User: The target is a HEPN domain-containing protein from Synechococcales, possibly just one domain of it.

Target sequence: MQGQGFHAQACYLAAQAAEKALKALVVATGVTPPHSHSLERLMELLDRQGLNVEPLRELRLKALTRMSSQTRYPQGDEAPADLFDAHDSEPALETATSVVGLATALLAG

Starting nanobody: QVQLQESGGGLVQPGGSLRLSCAASGSISSFNLLGWYRQPPGKQREWVATILSNGGTYYADSVKGRFAISRDNAKNTVYLQMNDLKPEDTAVYYCNAQVRRYESWGQGTQVTVSS

Predicted structure:
């Protein structure tokens, strides 16, 4: 069903949006962003650059990073869509929206 | 250079409510993130709530649904409405203002929730 594929894609897109927002913030601090897909590691880098990232840490960024890895298609296996539903995608989208909002506010200053 | 001063703390019974205020010495509209943090006895300071310049609000899971952050730009004041208070909400509460790397903290106000 399209609904299962939709949830996996939504999780992947949410993780991508959050990653892009944090990388944009890293660039704004004058640092070349790493190729890491770990949002938690990007936040650690921002913390070392002197930004207060505690609101971002409370967010479930580790789970969102894990979903990004799981939504990539492994070698030859059943599509990740069978592993995801609305219980996965709704928190991921909420977290990504929060990360983008917080990162954008930090950039705008 | 902005100075922040919290007020409104006190002793309250479980299930009660308090409203904290944070008065700023200058315009709060110049800060992109305004927020509340707390330090429980013997623990590290933890994030509670943030309000963005665009009005967006974010809350720690432990307070979501019970606390509400708001701001009044004309009064240069940030508020934290705390409802359904629990003993674990006992802490010194700090106001914080941030734009880019600039950050200002208040001195804190004690909230004690005790039966």
């Amino acid at each position: 069903m399209q609904g299962q594929g939709f949830h996996a894609q939504a999780c992947y897109l949410a993780a991508q949006a959050a990653e892009k927002a944090l990388k944009a913030l890293v660039v704004a601090t004058g640092v070349t962003p790493p190729h890491s897909h770990s949002l938690e590691r990007l936040m650690e880098l921002l913390d070392r650059q002197g930004l207060n990232v505690e609101p971002l840490r409370e967010l479930r960024l580790k789970a969102l990073t894990r979903m990004s890895s799981q939504t990539r298609y492994p070698q030859g296996d059943e599509a990740p869509a069978d592993l995801f539903d609305a219980h996965d995608s709704e928190p991921a989208l909420e977290t990504a929206t929060s990360v983008v909002g917080l990162a954008t506010a930090l950039l705008a200053g | 250079q902005v100075q922040l001063q919290e007020s409104g703390g006190g002793l309250v019974q479980p299930g009660g409510s308090l409203r904290l205020s944070c008065a700023a010495s200058g315009s709060i509209s110049s800060f992109n993130l305004l927020g509340w943090y707390r330090q429980p006895p013997g623990k590290q300071r933890e994030w509670v709530a943030t309000i963005l310049s665009n009005g967006g609000t974010y809350y720690a899971d432990s307070v979501k649904g019970r606390f509400a952050i708001s701001r009044d730009n004309a009064k240069n004041t940030v508020y934290l409405q705390m409802n359904d208070l629990k003993p674990e909400d006992t802490a010194v509460y700090y106001c914080n203002a941030q734009v880019r790397r600039y950050e200002s903290w208040g001195q804190g106000t004690q909230v004690t929730v005790s039966s």

Reply: Nothing here is measured in a lab: the structures are computed, and each effect is judged from the predicted interface.

User: Numbering each chain sequentially, what does E103H do? The binder's E103, in CDR3, hydrogen-bonds to target N52 and rests against it.

Reply: This mutant is predicted to bind more weakly, and it has no reliable pose. Histidine probably cannot reproduce glutamate's bond to the asparagine. The starting design remains the template.

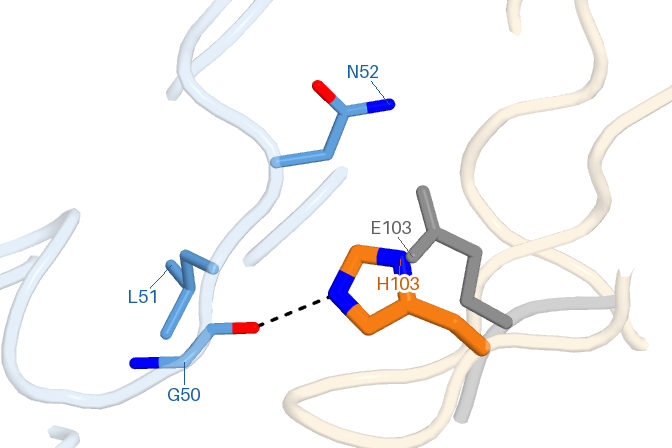
E103H beside target G50, L51 and N52, with the old side chain gray, the new one orange and target residues blue. Only one of the repeated predictions is pictured each time, with dashes for its possible hydrogen bonds; the text counts only contacts that most of the models share.

User: What about Y58N in CDR2? The tyrosine lies against target S98 and L102.

Reply: The prediction is about level, so the template stays. Asparagine hydrogen-bonds to target S98, which may offset the lost ring contacts.

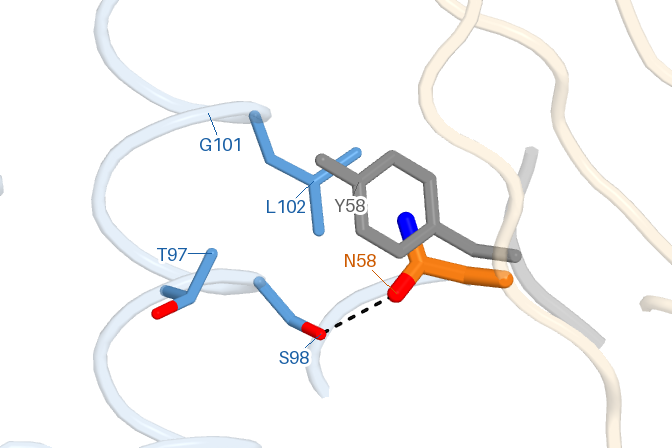
Y58N with target S98 and L102.

User: And L52K? This CDR2 leucine touches target G101 and A105.

Reply: That brings a large predicted loss, with no dependable placement of the binder. These small helix residues offer no partner for a charge, which likely makes lysine costly here.

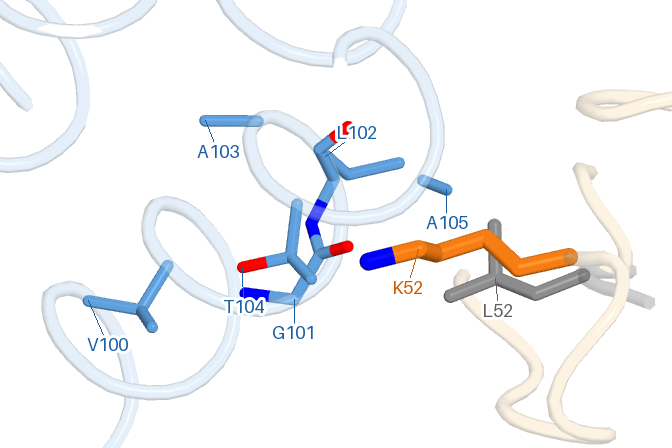
L52K overlaid on the template's pose, near target G101 and A105.

User: In CDR3, R100 contacts target G109 and hydrogen-bonds to its backbone. How does R100L fare?

Reply: It comes out ahead in the prediction and becomes the template. Leucine settles against target A28. Binder L33 adds contact with target L102, binder Q98 bonds to the backbone of target N52, and binder R101 trades a backbone bond to target Q49 for one to A28. A nonpolar side chain seems to suit this patch and may let its neighbors seat better.

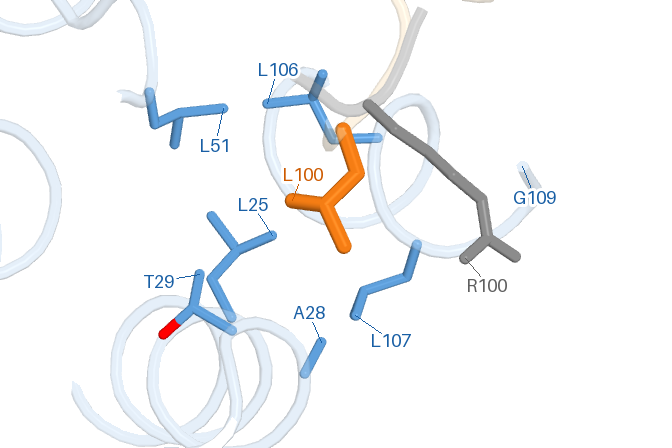
R100L among target L25, A28, L106 and G109.

User: What happens with N32L in CDR1? The asparagine touches target A105 and L106 and bonds to the A105 backbone.

Reply: The mutant is expected to be a much weaker binder than the R100L template, and its pose is uncertain. Leucine's side chain cannot hydrogen-bond, so the backbone link is probably lost.

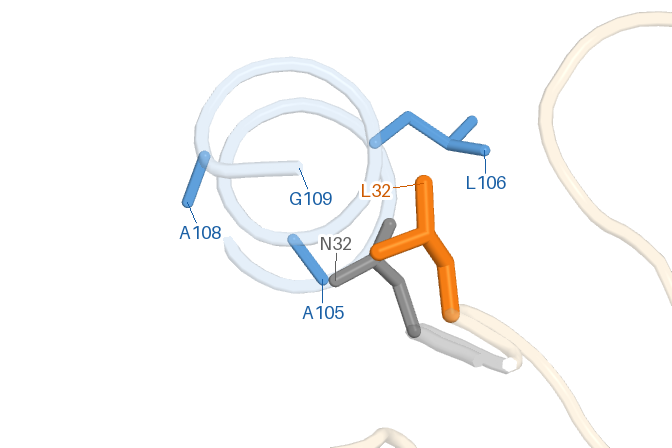
N32L next to target A105 and L106.

User: And Q98L? This CDR3 glutamine bonds to the backbone of target N52 and leans on target L106.

Reply: The predicted effect is strongly negative. No trustworthy pose emerges, but a plausible reading is that nonpolar contact cannot replace the amide's hydrogen bond.

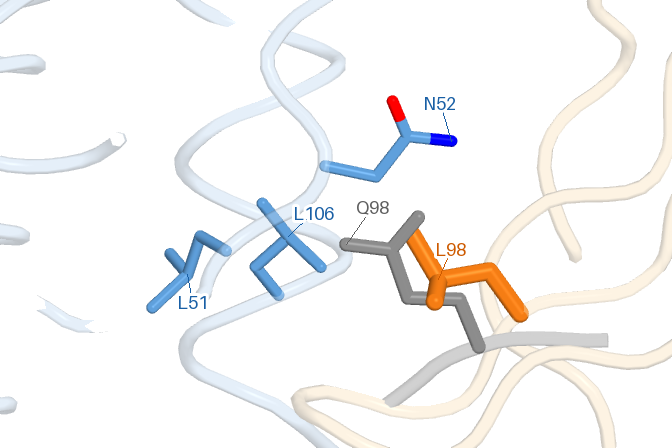
Q98L with target L51, N52 and L106.

User: How about Y58K, replacing the ring that lies on target S98 and L102?

Reply: Predicted binding is essentially unchanged, and the template keeps tyrosine. Lysine touches target S98 and hydrogen-bonds to it. As with asparagine, a polar contact appears to be a fair exchange for the ring.

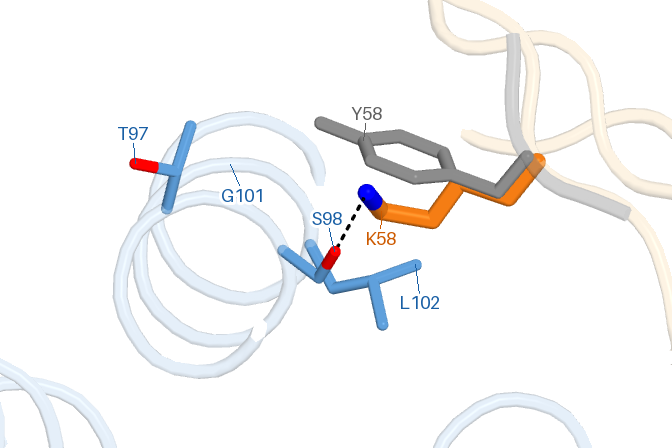
Y58K beside target S98 and L102.

User: CDR1's L33 sits against target L102, A105 and L106. What does L33E do?

Reply: It falls far behind in the prediction, without a settled pose. Pressing a carboxylate onto this nonpolar helix face would likely strip away its water and give nothing back.

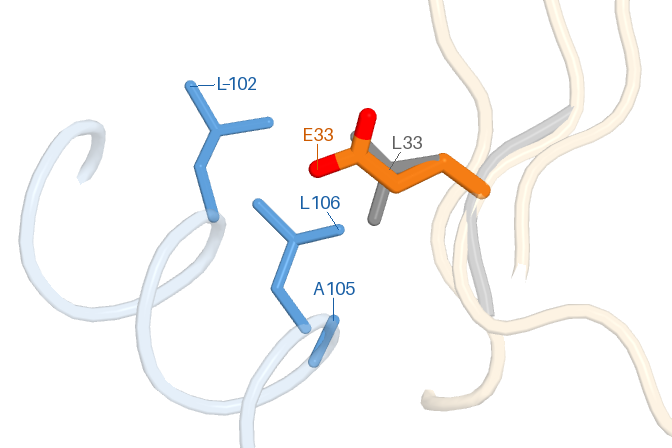
L33E overlaid on the template's pose, facing target L102, A105 and L106.

User: What of N32L+L33Y+Q98N? All the old residues touch target L106. Binder N32 and Q98 bond to the backbones of target A105 and N52 respectively, and L33 also meets target L102 and A105.

Reply: This mutant is predicted to bind far more weakly and cannot be placed with confidence. N32L alone is already damaging, so the other swaps cannot be judged.

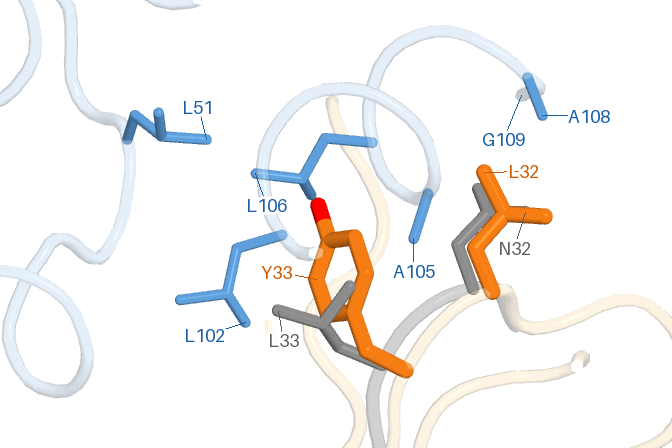
N32L and L33Y overlaid on the template's pose, near target L102, A105 and L106.

User: And E103L, at the glutamate that hydrogen-bonds to target N52?

Reply: The predicted loss is large, and no reliable pose is found. Together with E103H, it suggests that glutamate's polar link to target N52 matters.

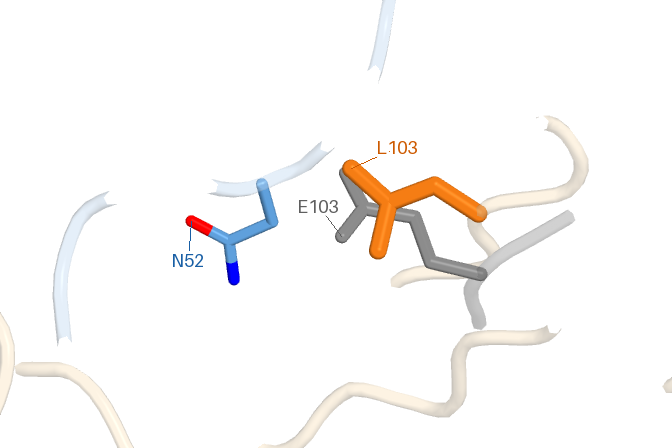
E103L beside target N52.

User: What does N32D+Y58F+Q98V do? Binder N32 and Q98 make their backbone bonds and touch target L106, while Y58 covers target S98 and L102.

Reply: A much weaker binder is expected, with its placement unresolved. Neither aspartate nor valine keeps the amide's hydrogen-bond donor, which may be the cause, though no single swap is isolated.

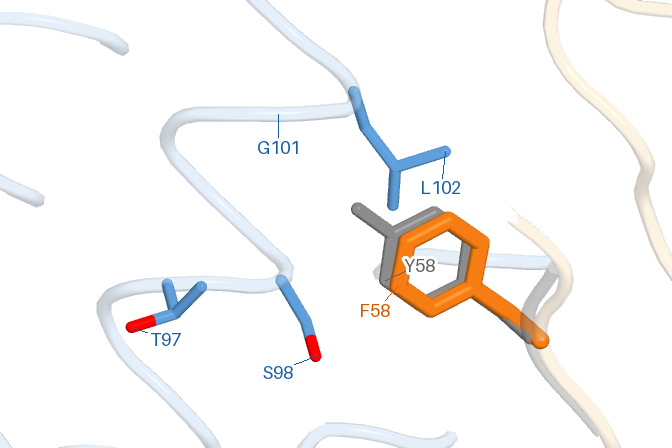
Y58F overlaid on the template's pose, by target S98 and L102.

User: How about V99T? This CDR3 valine only grazes target L106.

Reply: The predicted gain is large, and V99T joins R100L in the template. Threonine merely brushes target L51 and L106, so the contacts do not explain the result.

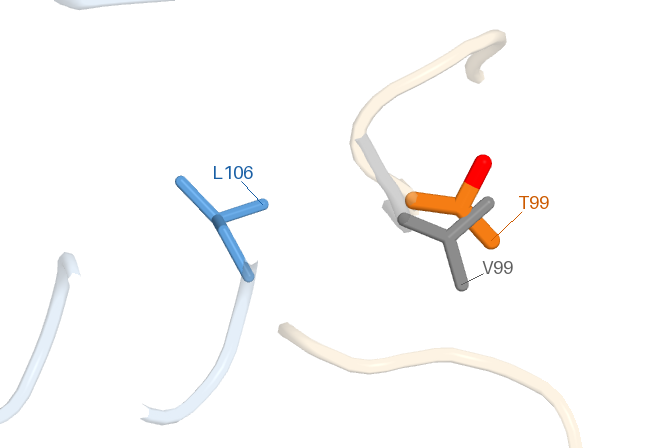
V99T near target L106.

User: Binder L100 rests on target A28. What about L100Y?

Reply: It comes out behind in the prediction, so leucine stays. Tyrosine still meets target A28. Binder L33 gains contact with target A105, while framework Y37 loses target E54. The bulky ring may nudge the binder out of its preferred seat.

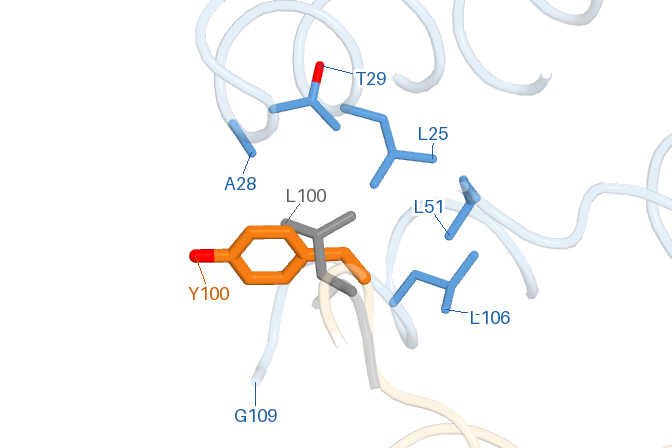
L100Y among target L25, A28 and L106.

User: And T50P+L52Y+Y58R, all in CDR2? T50 skims target P55 and L102, L52 touches target G101 and A105, and Y58 touches target S98 and L102.

Reply: The predicted effect is sharply negative. Proline makes no consistent contact, tyrosine covers target G101, L102 and A105, and arginine bonds to the backbone of target P55 while touching L59 and S98. Elsewhere, binder L33 loses target L106 and binder Q98 stops resting against target N52. The altered loop may displace these central contacts, but the blame cannot be assigned to one swap.

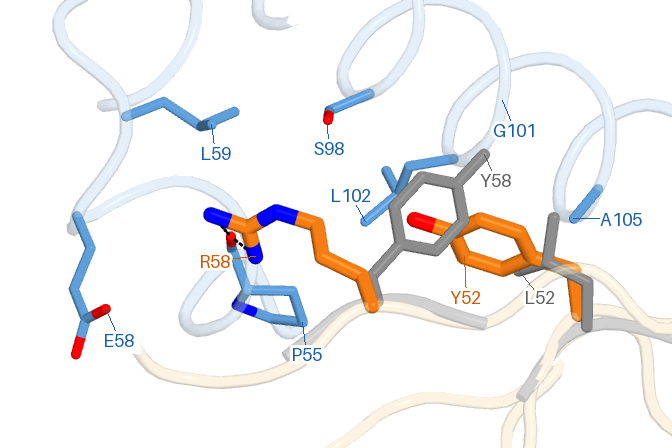
Y58R and L52Y with target P55, S98, L102 and A105.

User: What about N32S+Y58L+L100M? Binder N32 bonds to the target's A105 backbone and touches A105 and L106, Y58 lies on target S98 and L102, and L100 meets target A28.

Reply: This mutant is predicted to bind more tightly and becomes the template. Serine and leucine preserve their predecessors' contacts, including the backbone bond. Methionine reaches target L25 and L106 as well as A28, and binder L52 adds target L102. The flexible methionine may fill the nonpolar patch better, although the gain can only be credited to the set.

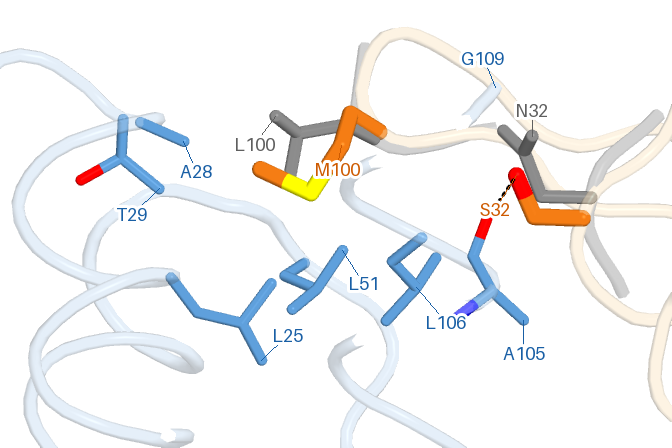
L100M and N32S near target L25, A28, A105 and L106.

User: Binder L52 now touches target G101, L102 and A105. What does L52T do?

Reply: The predicted effect is neutral, and the template keeps leucine. Threonine retains only target A105, so broad contact here seems dispensable with a small, uncharged replacement.

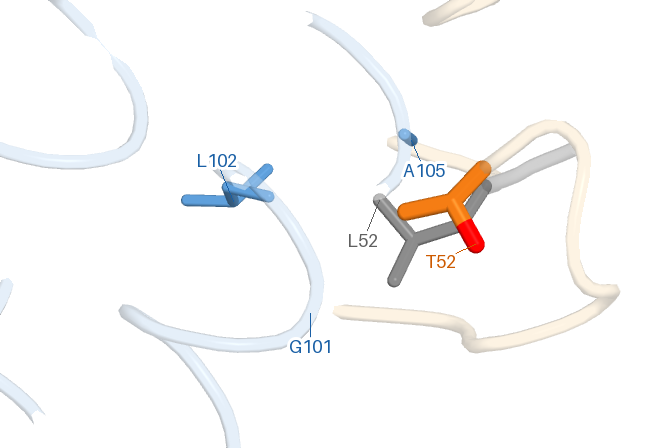
L52T facing target G101, L102 and A105.

User: And N96H? This CDR3 asparagine has only glancing contact with target N52.

Reply: It ties with the template in the prediction and is not carried forward. Histidine hydrogen-bonds to target N52, but binder E103 no longer rests against that residue, and framework W47 loses target E54. These changes may cancel.

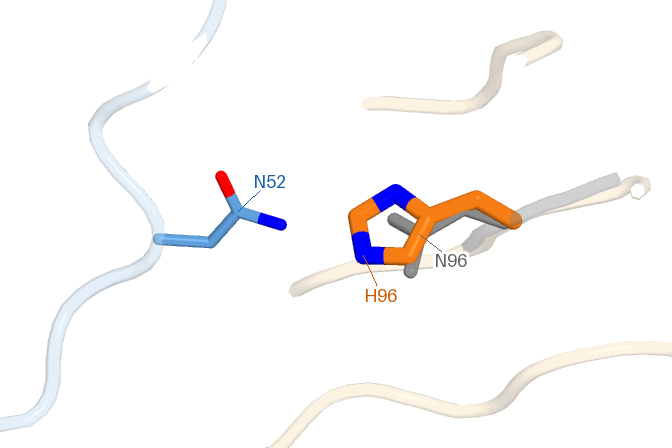
N96H beside target N52.

User: Which design is best overall?

Reply: It is N32S+Y58L+V99T+R100M, which is expected to be a much stronger binder than the start and has a confidently predicted interface.

Its sequence: QVQLQESGGGLVQPGGSLRLSCAASGSISSFSLLGWYRQPPGKQREWVATILSNGGTLYADSVKGRFAISRDNAKNTVYLQMNDLKPEDTAVYYCNAQTMRYESWGQGTQVTVSS

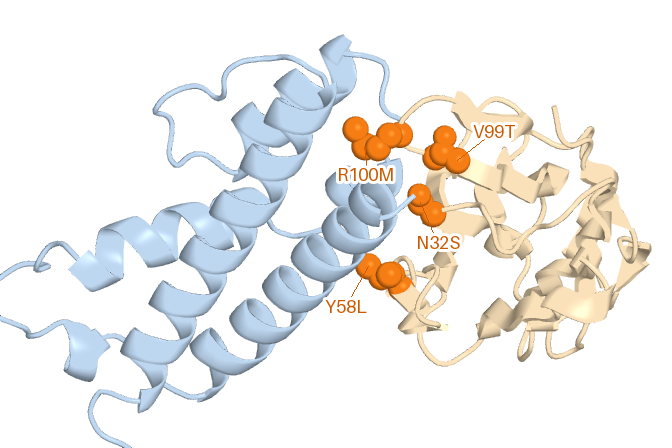
The whole final complex, with the target pale blue, the binder pale orange and side chains that differ from the start as orange spheres.

User: What does this target want from a binder?

Reply: The predictions favor nonpolar contacts flanked by hydrogen bonds. Binder L33 covers target L102 and L106, while leucine or methionine at binder position 100 suits the patch around target A28. Binder position 32 favors a small donor, asparagine or serine, for the target's A105 backbone. Binder Q98 and E103 hold target N52, and threonine is preferred to valine at binder position 99 for reasons that remain unclear.

The modelled framework also contributes, though no swap tests it: Y37 bonds to target N52, W47 lies on target E54, P55 and E58, and K64 forms a salt bridge with target E94. Binder position 58 tolerates varied side chains, and position 52 accepts leucine or threonine.

On the binder, the predictions argue against glutamate at 33, lysine at 52, tyrosine at 100, histidine at 103, and leucine in place of the hydrogen-bonding residues at 32, 98 and 103.